A minibinder against ImpM, one edit at a time

The surface that the binder covered on ImpM, a protein of the bacterial type VI secretion system, was made of helices and the loops around them. The helices presented mainly leucine side chains, while the loops added valines, prolines and several acidic groups. The binder, 75 residues long, lay against this surface with its first and third helices and its N-terminal loop.

The target sequence was: MSGQSVNLIGMCGKIASRGDFVAQNLSTAFIDSWQEWLQAVLAVSREQLGTAWLDTYLTSPVWHFALSAGVCGEEAMCGTLMPSVDQVGRHFPFTLARRLQGTPVSARLNDSWAQALQEQILQTLEDDFVFEPWLAALLTADISWPVSEALTTPAMPPAQGRSAWVLTANNPLQAEQLLHHSYRQQFGRYCIWWTDGSPLVEPCTLITQGLPQVSQFGAMLDGQWQRGHWQQAQILSNGTDSK

The starting binder sequence was: SYPKIAKKVIKKLLQVVFKQLEKLAKDPKKKKEAEDQMKIVKDLLERLEKVKILEPPFRKEVEDIIYAMQDLAAQ

The two are predicted to dock like this:
């Protein structure tokens, strides 16, 4: 009978087997903020892409995300976003999401949970998909979620000019904690997005201050990163890894 | 990987369009056009099963039938 799990996987959006908006196991604050944002970015992307929008949307990537606390409601959240449709063909994404018990950096760097969610969300596209058995299996799936201790940064603003930090921790300091601290300083309440790509979008990782702005989402569909003032960098290996 | 994912999304959408066309075919005024469009959707579904890469002309045909169905529904 047991205890409440605050870590249930939730969902919201549209799937082809249902006629109405699906919403389960997510707070009203998250759903309202997330769906408002999605509606706005989709509307602007339609304007930006014009006649190319539908083809681009239908072939757009599955995006994984990790959101700092306060971006969409009080809790940090992680999840997977997929282009979708409802029972009557109206286009709207489907989202799986869960409270993140770590940092967005930790979620990105330890992302086996994202691959598991991708497998689960894609099942909603199968011919033999049945919602209730799928939901039951999802909620009992053995998924390795990221768990990490977040660094606490004082609320005081940093001094102007040169910055120097002392970071102490109860356990050996990990690279993801250092990067989390750096991103908090650079972006504040930040989000990380990543994808294995699509026909138009190469595999990539995005870091944003808050959610992407409404003018920025169109590039997440078609890979035209000059739209929305994305700063691009290519990280090149030395070419020594696969010899 | 993403070619497999995109094929699944397009397949599901074409199946939804087909079901909408079946409903539209119940209206005598729309029946002939809906059935013609259903033939196009069946052709696209069969071709989708055979392709490894979603080429731009194929994706355009998918876009065209979606808009055609939406136009028929709006009449």
């Amino acid at each position: 009978m047991s205890g409440q799990s605050v870590n249930l996987i939730g969902m919201c959006g549209k799937i082809a087997s249902r006629g109405d908006f699906v919403a389960q196991n997510l707070s009203t604050a998250f759903i309202d903020s997330w769906q408002e944002w999605l509606q706005a970015v989709l509307a602007v992307s339609r304007e930006q892409l014009g006649t190319a929008w539908l083809d681009t949307y239908l072939t757009s990537p599955v995006w994984h995300f990790a959101l700092s606390a306060g971006v969409c409601g009080e809790e940090a959240m992680c999840g997977t976003l997929m282009p979708s449709v409802d029972q009557v063909g109206r286009h709207f994404p489907f989202t799986l999401a869960r409270r993140l018990q770590g940092t967005p950096v930790s979620a990105r760097l330890n992302d086996s949970w994202a691959q598991a969610l991708q497998e689960q969300i894609l099942q909603t596209l199968e011919d033999d998909f049945v919602f209730e058995p799928w939901l039951a299996a999802l909620l009992t799936a053995d998924i390795s979620w990221p768990v990490s201790e977040a660094l606490t940064t004082p609320a005081m603003p940093p001094a102007q000019g040169r910055s120097a930090w002392v970071l102490t921790a109860n356990n050996p300091l990990q690279a993801e904690q250092l990067l989390h601290h750096s991103y908090r300083q650079q972006f504040g309440r930040y989000c990380i997005w990543w994808t294995d790509g699509s026909p138009l979008v190469e595999p990539c990782t995005l870091i944003t201050q808050g959610l992407p702005q409404v003018s920025q989402f169109g590039a997440m569909l078609d890979g035209q990163w000059q739209r929305g003032h994305w700063q691009q960098a290519q990280i090149l290996s030395n070419g020594t890894d696969s010899k | 990987s993403y070619p497999k994912i995109a094929k699944k999304v397009i397949k599901k959408l074409l199946q939804v369009v087909f079901k909408q066309l079946e409903k539209l075919a119940k209206d005598p005024k729309k029946k002939k056009e809906a059935e013609d469009q259903m033939k196009i959707v069946k052709d696209l579904l069969e071709r989708l099963e055979k392709v490894k890469i979603l080429e731009p002309p194929f994706r355009k045909e998918v876009e065209d039938i979606i808009y055609a169905m939406q136009d028929l529904a709006a009449q």

Every structure and binding outcome described here was computed, and none was measured. Each mutant was made from the running best, at first the starting design, and was compared with it.

The first mutant changed I to R at position 66, and the predicted result was a loss of binding. In the binder's third helix, I66 had rested against target L54. With arginine there, the binder could not be placed on the target with confidence, so no new contacts could be read. A long, charged side chain was probably a poor partner for the leucine, and isoleucine stayed.

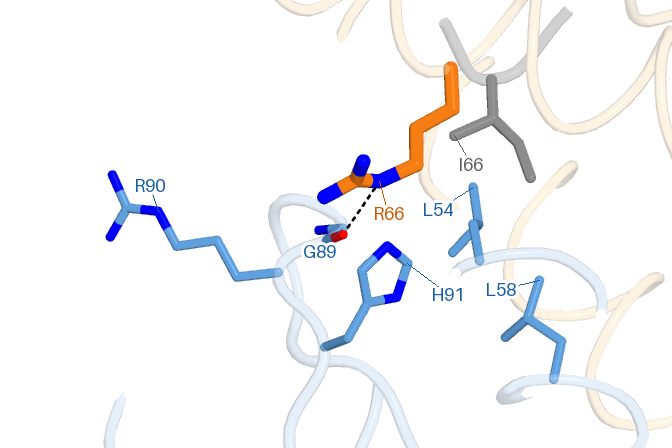
I to R at binder position 66, with the old side chain in gray, the new one in orange, and target residues including L54, L58 and H91 in blue. Each close-up shows one of several predicted models, with close polar atoms joined by dashes; only those that persist from model to model count as bonds in the text.

For I to Q at position 10, binding was expected to hold. Binder I10, in the first helix, only grazed target L58 and T59, and glutamine did the same while also brushing target D55. Neither side chain seemed to contribute much to the interface, and the edit was not kept.

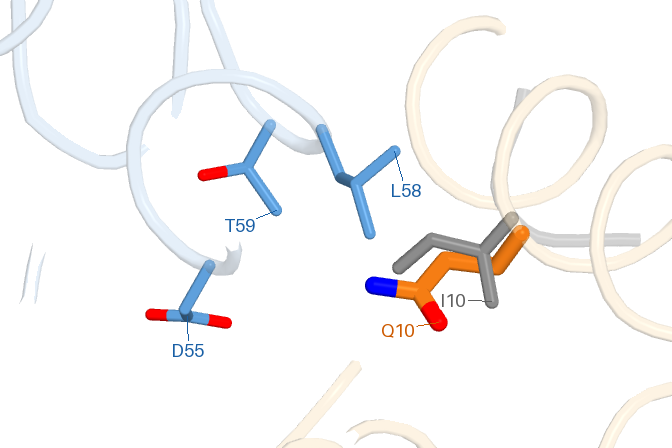
I to Q at binder position 10, beside target D55, L58 and T59.

The mutant with E to V at position 63 was predicted to bind the target far better. Binder E63, in the third helix, had packed against target L54, whereas valine packed against both L54 and D55. Glutamate had put a negative charge beside a leucine and near an aspartate, so the edit plausibly removed a repulsion while supplying a better nonpolar partner. This mutant became the running best.

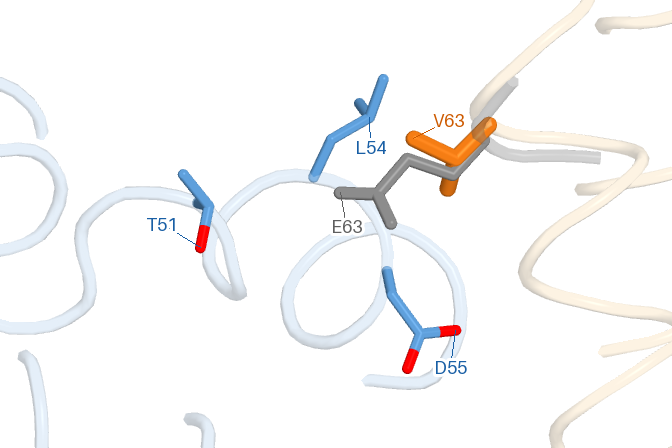
E to V at binder position 63, beside target T51, L54 and D55.

For V to K at position 16, computed binding was far lower. Binder V16, in the first helix, had met V88 on a target loop, and the lysine mutant gave no reliable bound arrangement. The likely cost was the replacement of a compact nonpolar contact by a long side chain whose charge needs water or a partner. The running best was unchanged.

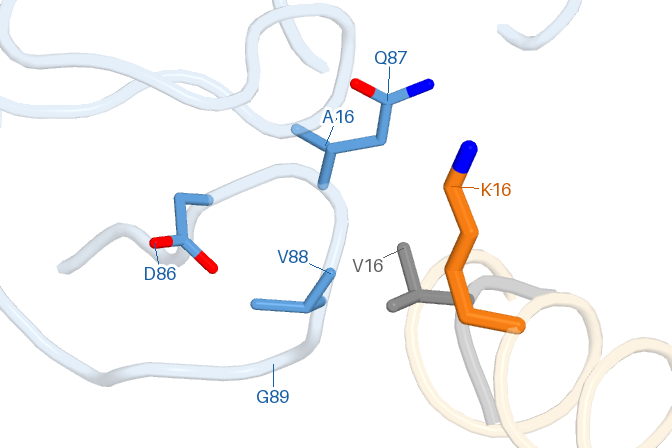
V to K at binder position 16, near target D86, Q87 and V88.

When the binder instead took on V to Y at position 16, the predicted result was a large loss of binding. Again no trustworthy complex emerged to show what became of the contact with target V88. Tyrosine is uncharged, so charge alone could not account for both results. Both replacements are much larger than valine, which suggested that room was limited, and V16 was retained.

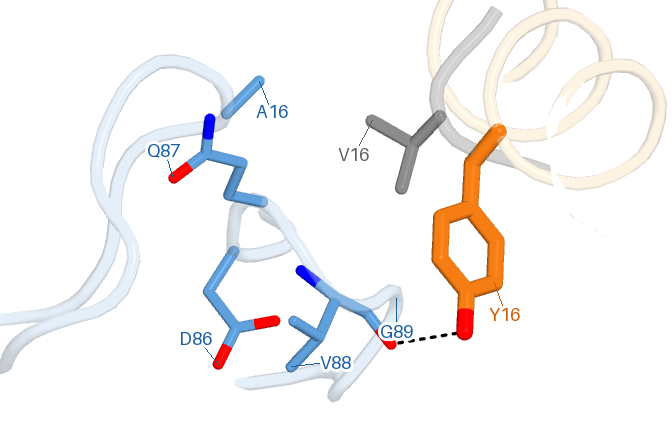
V to Y at binder position 16, near target Q87, V88 and G89.

With P to H at position 3, binding was expected to rise. Binder P3, at the start of the first helix, had made no lasting contact with the target, while histidine just reached target P199. A histidine ring can lie favorably against a proline, although so light a touch did not fully explain the gain. H3 joined V63 in the running best.

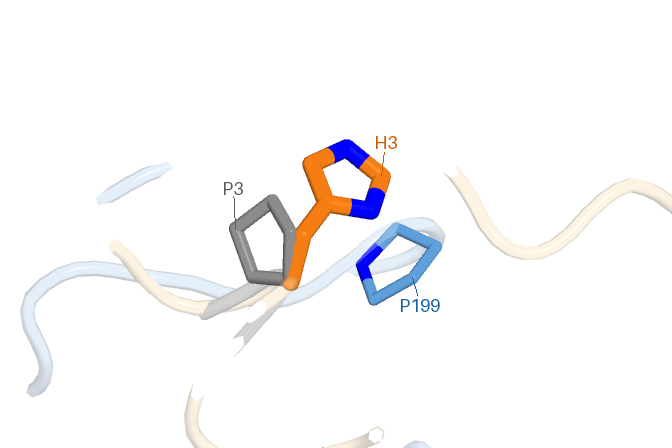
P to H at binder position 3, beside target P199.

The mutant with Y to R at position 2 bound the target better in the prediction. From the binder's N-terminal loop, Y2 had lain against target G197, S198 and P199. Arginine formed hydrogen bonds to the backbone of target S198 and V201, packed against S198 and E202, and made a salt bridge with E202. Binder H3 and A6 now settled against target P199, while binder K8 lost its packing on target L125. Arginine carries both a positive charge and hydrogen-bond donors, which probably suited a loop offering an acid and exposed backbone. The edit was carried forward.

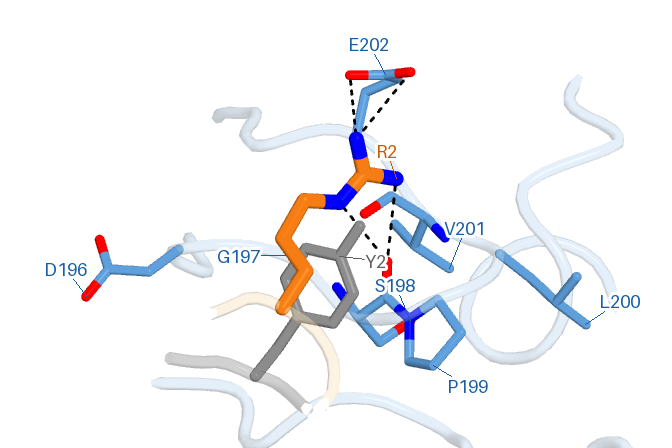
Y to R at binder position 2, beside the target stretch from D196 to E202.

For R to K at position 59, modelled binding was lower. Binder R59, in the third helix, had packed against target D55 and formed a salt bridge with it. Lysine kept the charge but only skimmed target D55 and T59. Charge alone was apparently not enough, perhaps because the reach and flat guanidinium group of arginine fitted the carboxylate better. The edit was discarded.

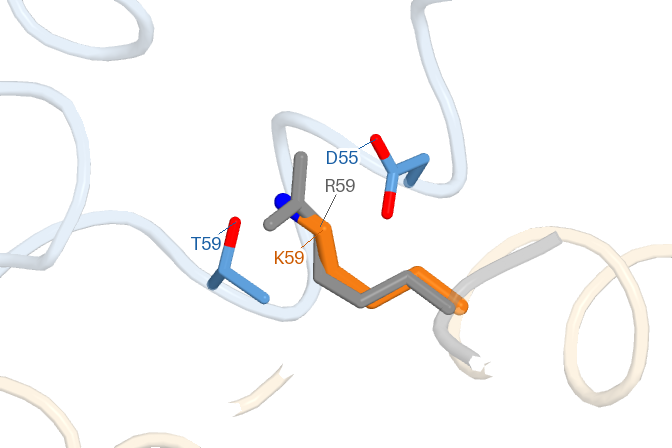
R to K at binder position 59, beside target D55 and T59.

Changing R to N at position 59 also brought a predicted loss of binding. Asparagine still packed against target D55, and binder R2 gained a contact with target G197, but the salt bridge to D55 was gone. Since lysine and asparagine both lacked that bridge, its loss was the simplest explanation for the two results, and R59 remained.

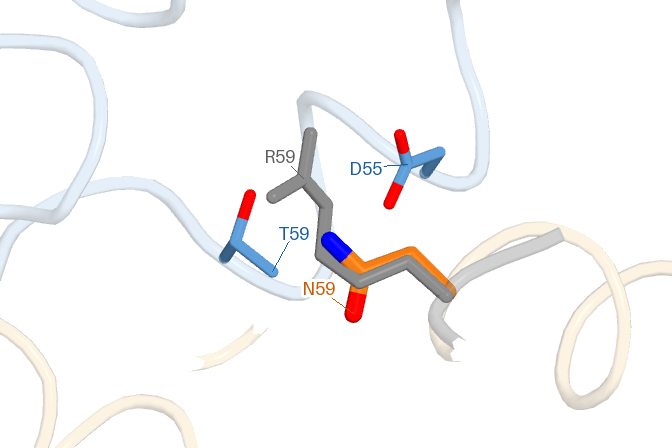
R to N at binder position 59, beside target D55 and T59.

For Y to M at position 67, the expectation was that binding would hold. Binder Y67, in the third helix, had leaned on target L54, and methionine made no consistent contact with the target. The tyrosine contact thus appeared dispensable, possibly because binder V63 and I66 also covered that leucine. The running best kept Y67.

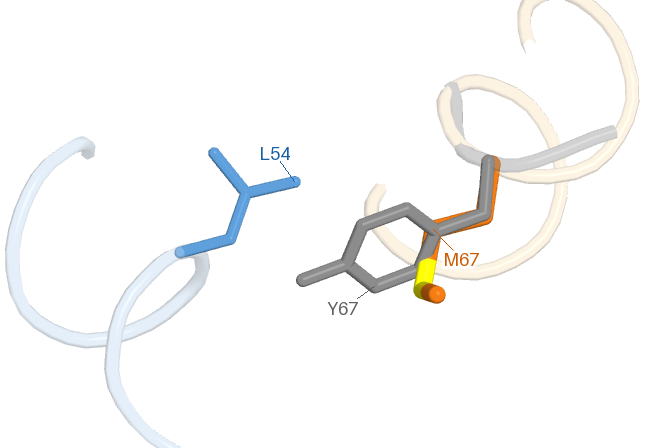
Y to M at binder position 67, beside target L54.

The mutant with L to A at position 13 was computed to bind the target better. Binder L13, in the first helix, had packed against target L58, V85 and H91, whereas alanine made only glancing contact with L58 and V85. One helical turn away, binder V9 regained the packing on target L58 that it had shown in the starting design. The leucine may have been too bulky for the helix to seat well, in which case giving up its contacts improved the fit of its neighbors. A13 entered the running best.

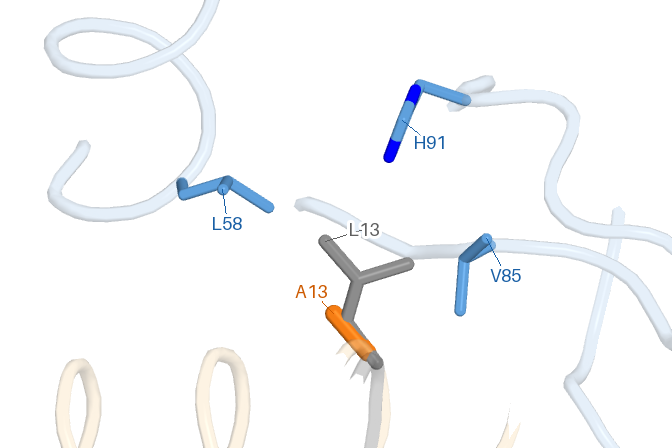
L to A at binder position 13, beside target L58, V85 and H91.

For H to D at position 3, predicted binding was steady. Aspartate lay against target P199, as histidine had done. A ring was therefore apparently unnecessary here, and the earlier gain may have owed as much to removing proline as to adding histidine. H3 was left in place.

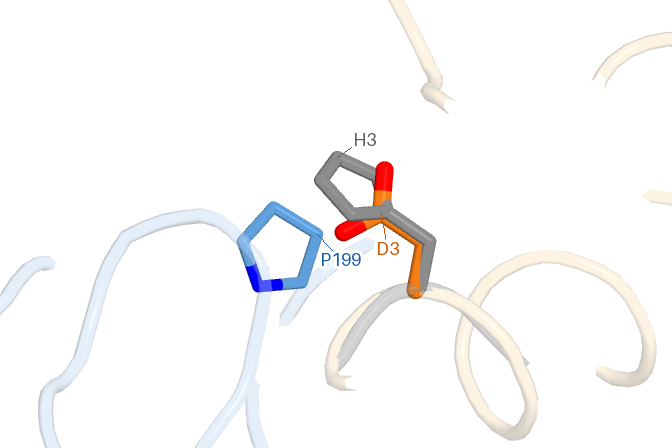
H to D at binder position 3, beside target P199.

When the binder took on I to M at position 5, the computed result was no real change in binding. Binder I5, in the first helix, sat against target V62 and L122. Methionine preserved those contacts and extended to target Q118. Either nonpolar side chain seemed to cover the patch adequately, and the edit was not carried forward.

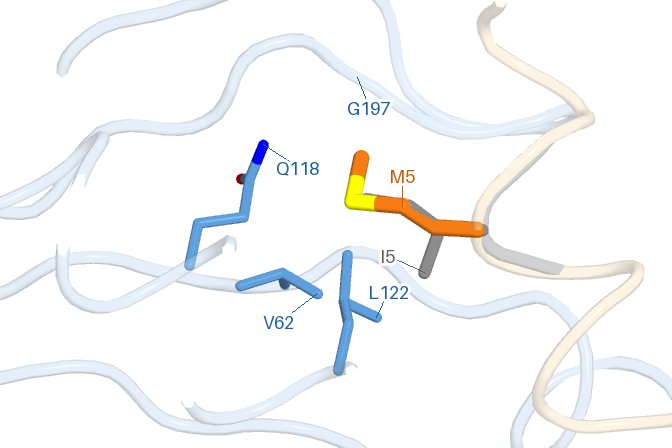
I to M at binder position 5, near target V62, Q118 and L122.

For A to F at position 6, binding was expected to fall. Binder A6, in the first helix, fitted against target T59 and P199, and phenylalanine added target S198. Its neighbors, however, lost packing: binder R2 with target E202, binder H3 with target P199, and binder I5 with target V62. The large ring probably wedged this end of the binder out of position, so the added contact cost more than it gave. Alanine stayed.

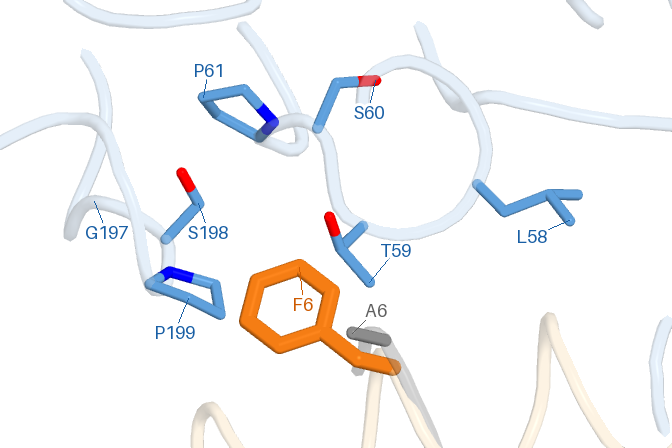
A to F at binder position 6, near target T59, S198 and P199.

The mutant with V to I at position 62 was predicted to bind about as well as the running best. The binder's own V62, in the third helix, scarcely reached target L58, and isoleucine had no persistent target contact, although binder V9 picked up packing on target P83. The position seemed peripheral to the interface, and valine was retained.

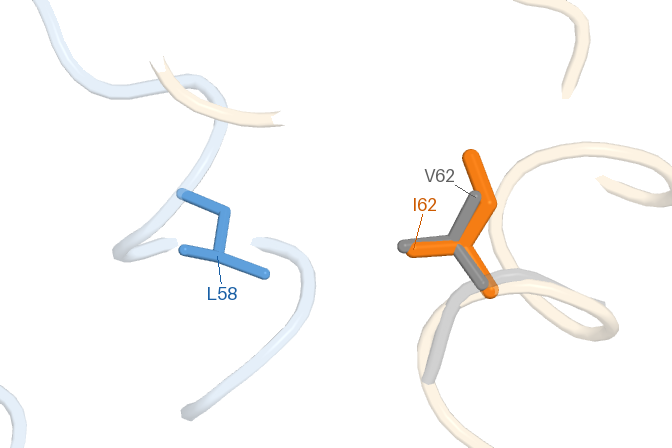
V to I at binder position 62, near target L58.

For Q to M at position 70, modelled binding was essentially unchanged. Binder Q70, in the third helix, lightly touched target G89 and H91, and methionine did not maintain even that. Such faint contacts probably offered little to lose, and the edit was not adopted.

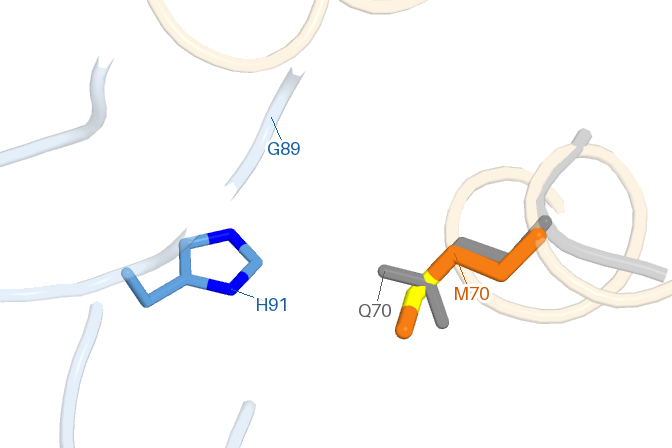
Q to M at binder position 70, near target G89 and H91.

Changing Q to E at position 70 likewise made no appreciable difference to predicted binding. Glutamate brushed target G89 and H91 just as glutamine had. With amide, nonpolar and acidic side chains faring alike, the position appeared to place few demands on the binder, and Q70 stayed.

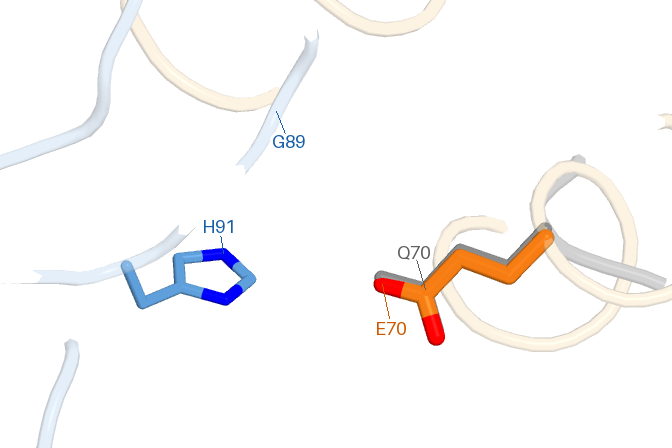
Q to E at binder position 70, near target G89 and H91.

For I to V at position 5, binding was expected to stay level. The shorter valine still packed against target V62 and L122, and binder R2 gained a contact with target P203. Together with the methionine mutant, this suggested that the patch accepted nonpolar side chains of several lengths. The running best kept I5.

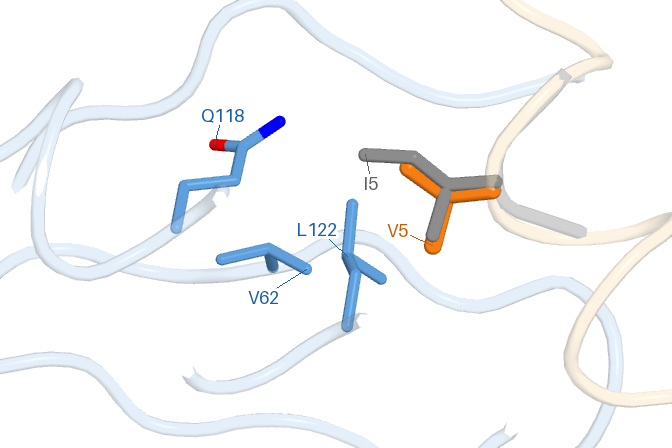
I to V at binder position 5, beside target V62, Q118 and L122.

The best design overall combined E to V at position 63, P to H at position 3, Y to R at position 2 and L to A at position 13. It was predicted to bind far better than the starting design, and its interface was modelled with confidence.

Its sequence was: SRHKIAKKVIKKALQVVFKQLEKLAKDPKKKKEAEDQMKIVKDLLERLEKVKILEPPFRKEVVDIIYAMQDLAAQ

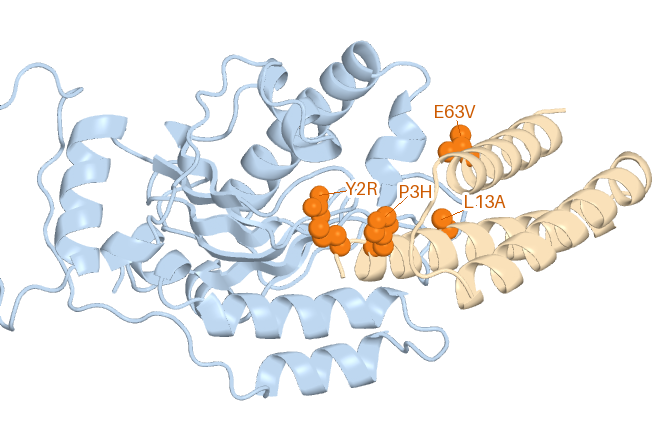
The whole final complex, with the target in pale blue, the binder in pale orange and the side chains that differ from the start as orange spheres.

Taken together, the predictions favored compact nonpolar side chains where the binder's helices lay against ImpM. On the first helix, binder I5 covered target V62 and L122, with methionine or valine serving about equally, while binder V9 met target L58 and binder V16 met target V88. Alanine was preferred to the larger residue compared with it at each of positions 6 and 13. On the third helix, binder V63 and I66 covered target L54, and each was favored over a charged residue. Binder positions 10, 62, 67 and 70 were indifferent to the replacements tried.

Around this nonpolar center, the predictions favored arginine at binder position 2, for target E202 and the nearby loop backbone, and at position 59, for a salt bridge with target D55. Histidine or aspartate at position 3 could lie against target P199. Other contacts in the final model went untested: binder K8 and K11 formed salt bridges with target E126 and D127 respectively, binder K12 packed against target A16 and L125, binder Q15 hydrogen-bonded to target D127, and binder Q20 hydrogen-bonded to the backbone of target Q87 and lay against V88. The choices to avoid, as far as the predictions showed, were bulky side chains at binder positions 6, 13 and 16, glutamate at 63, arginine at 66, proline at 3, and replacements at 59 that gave up the salt bridge.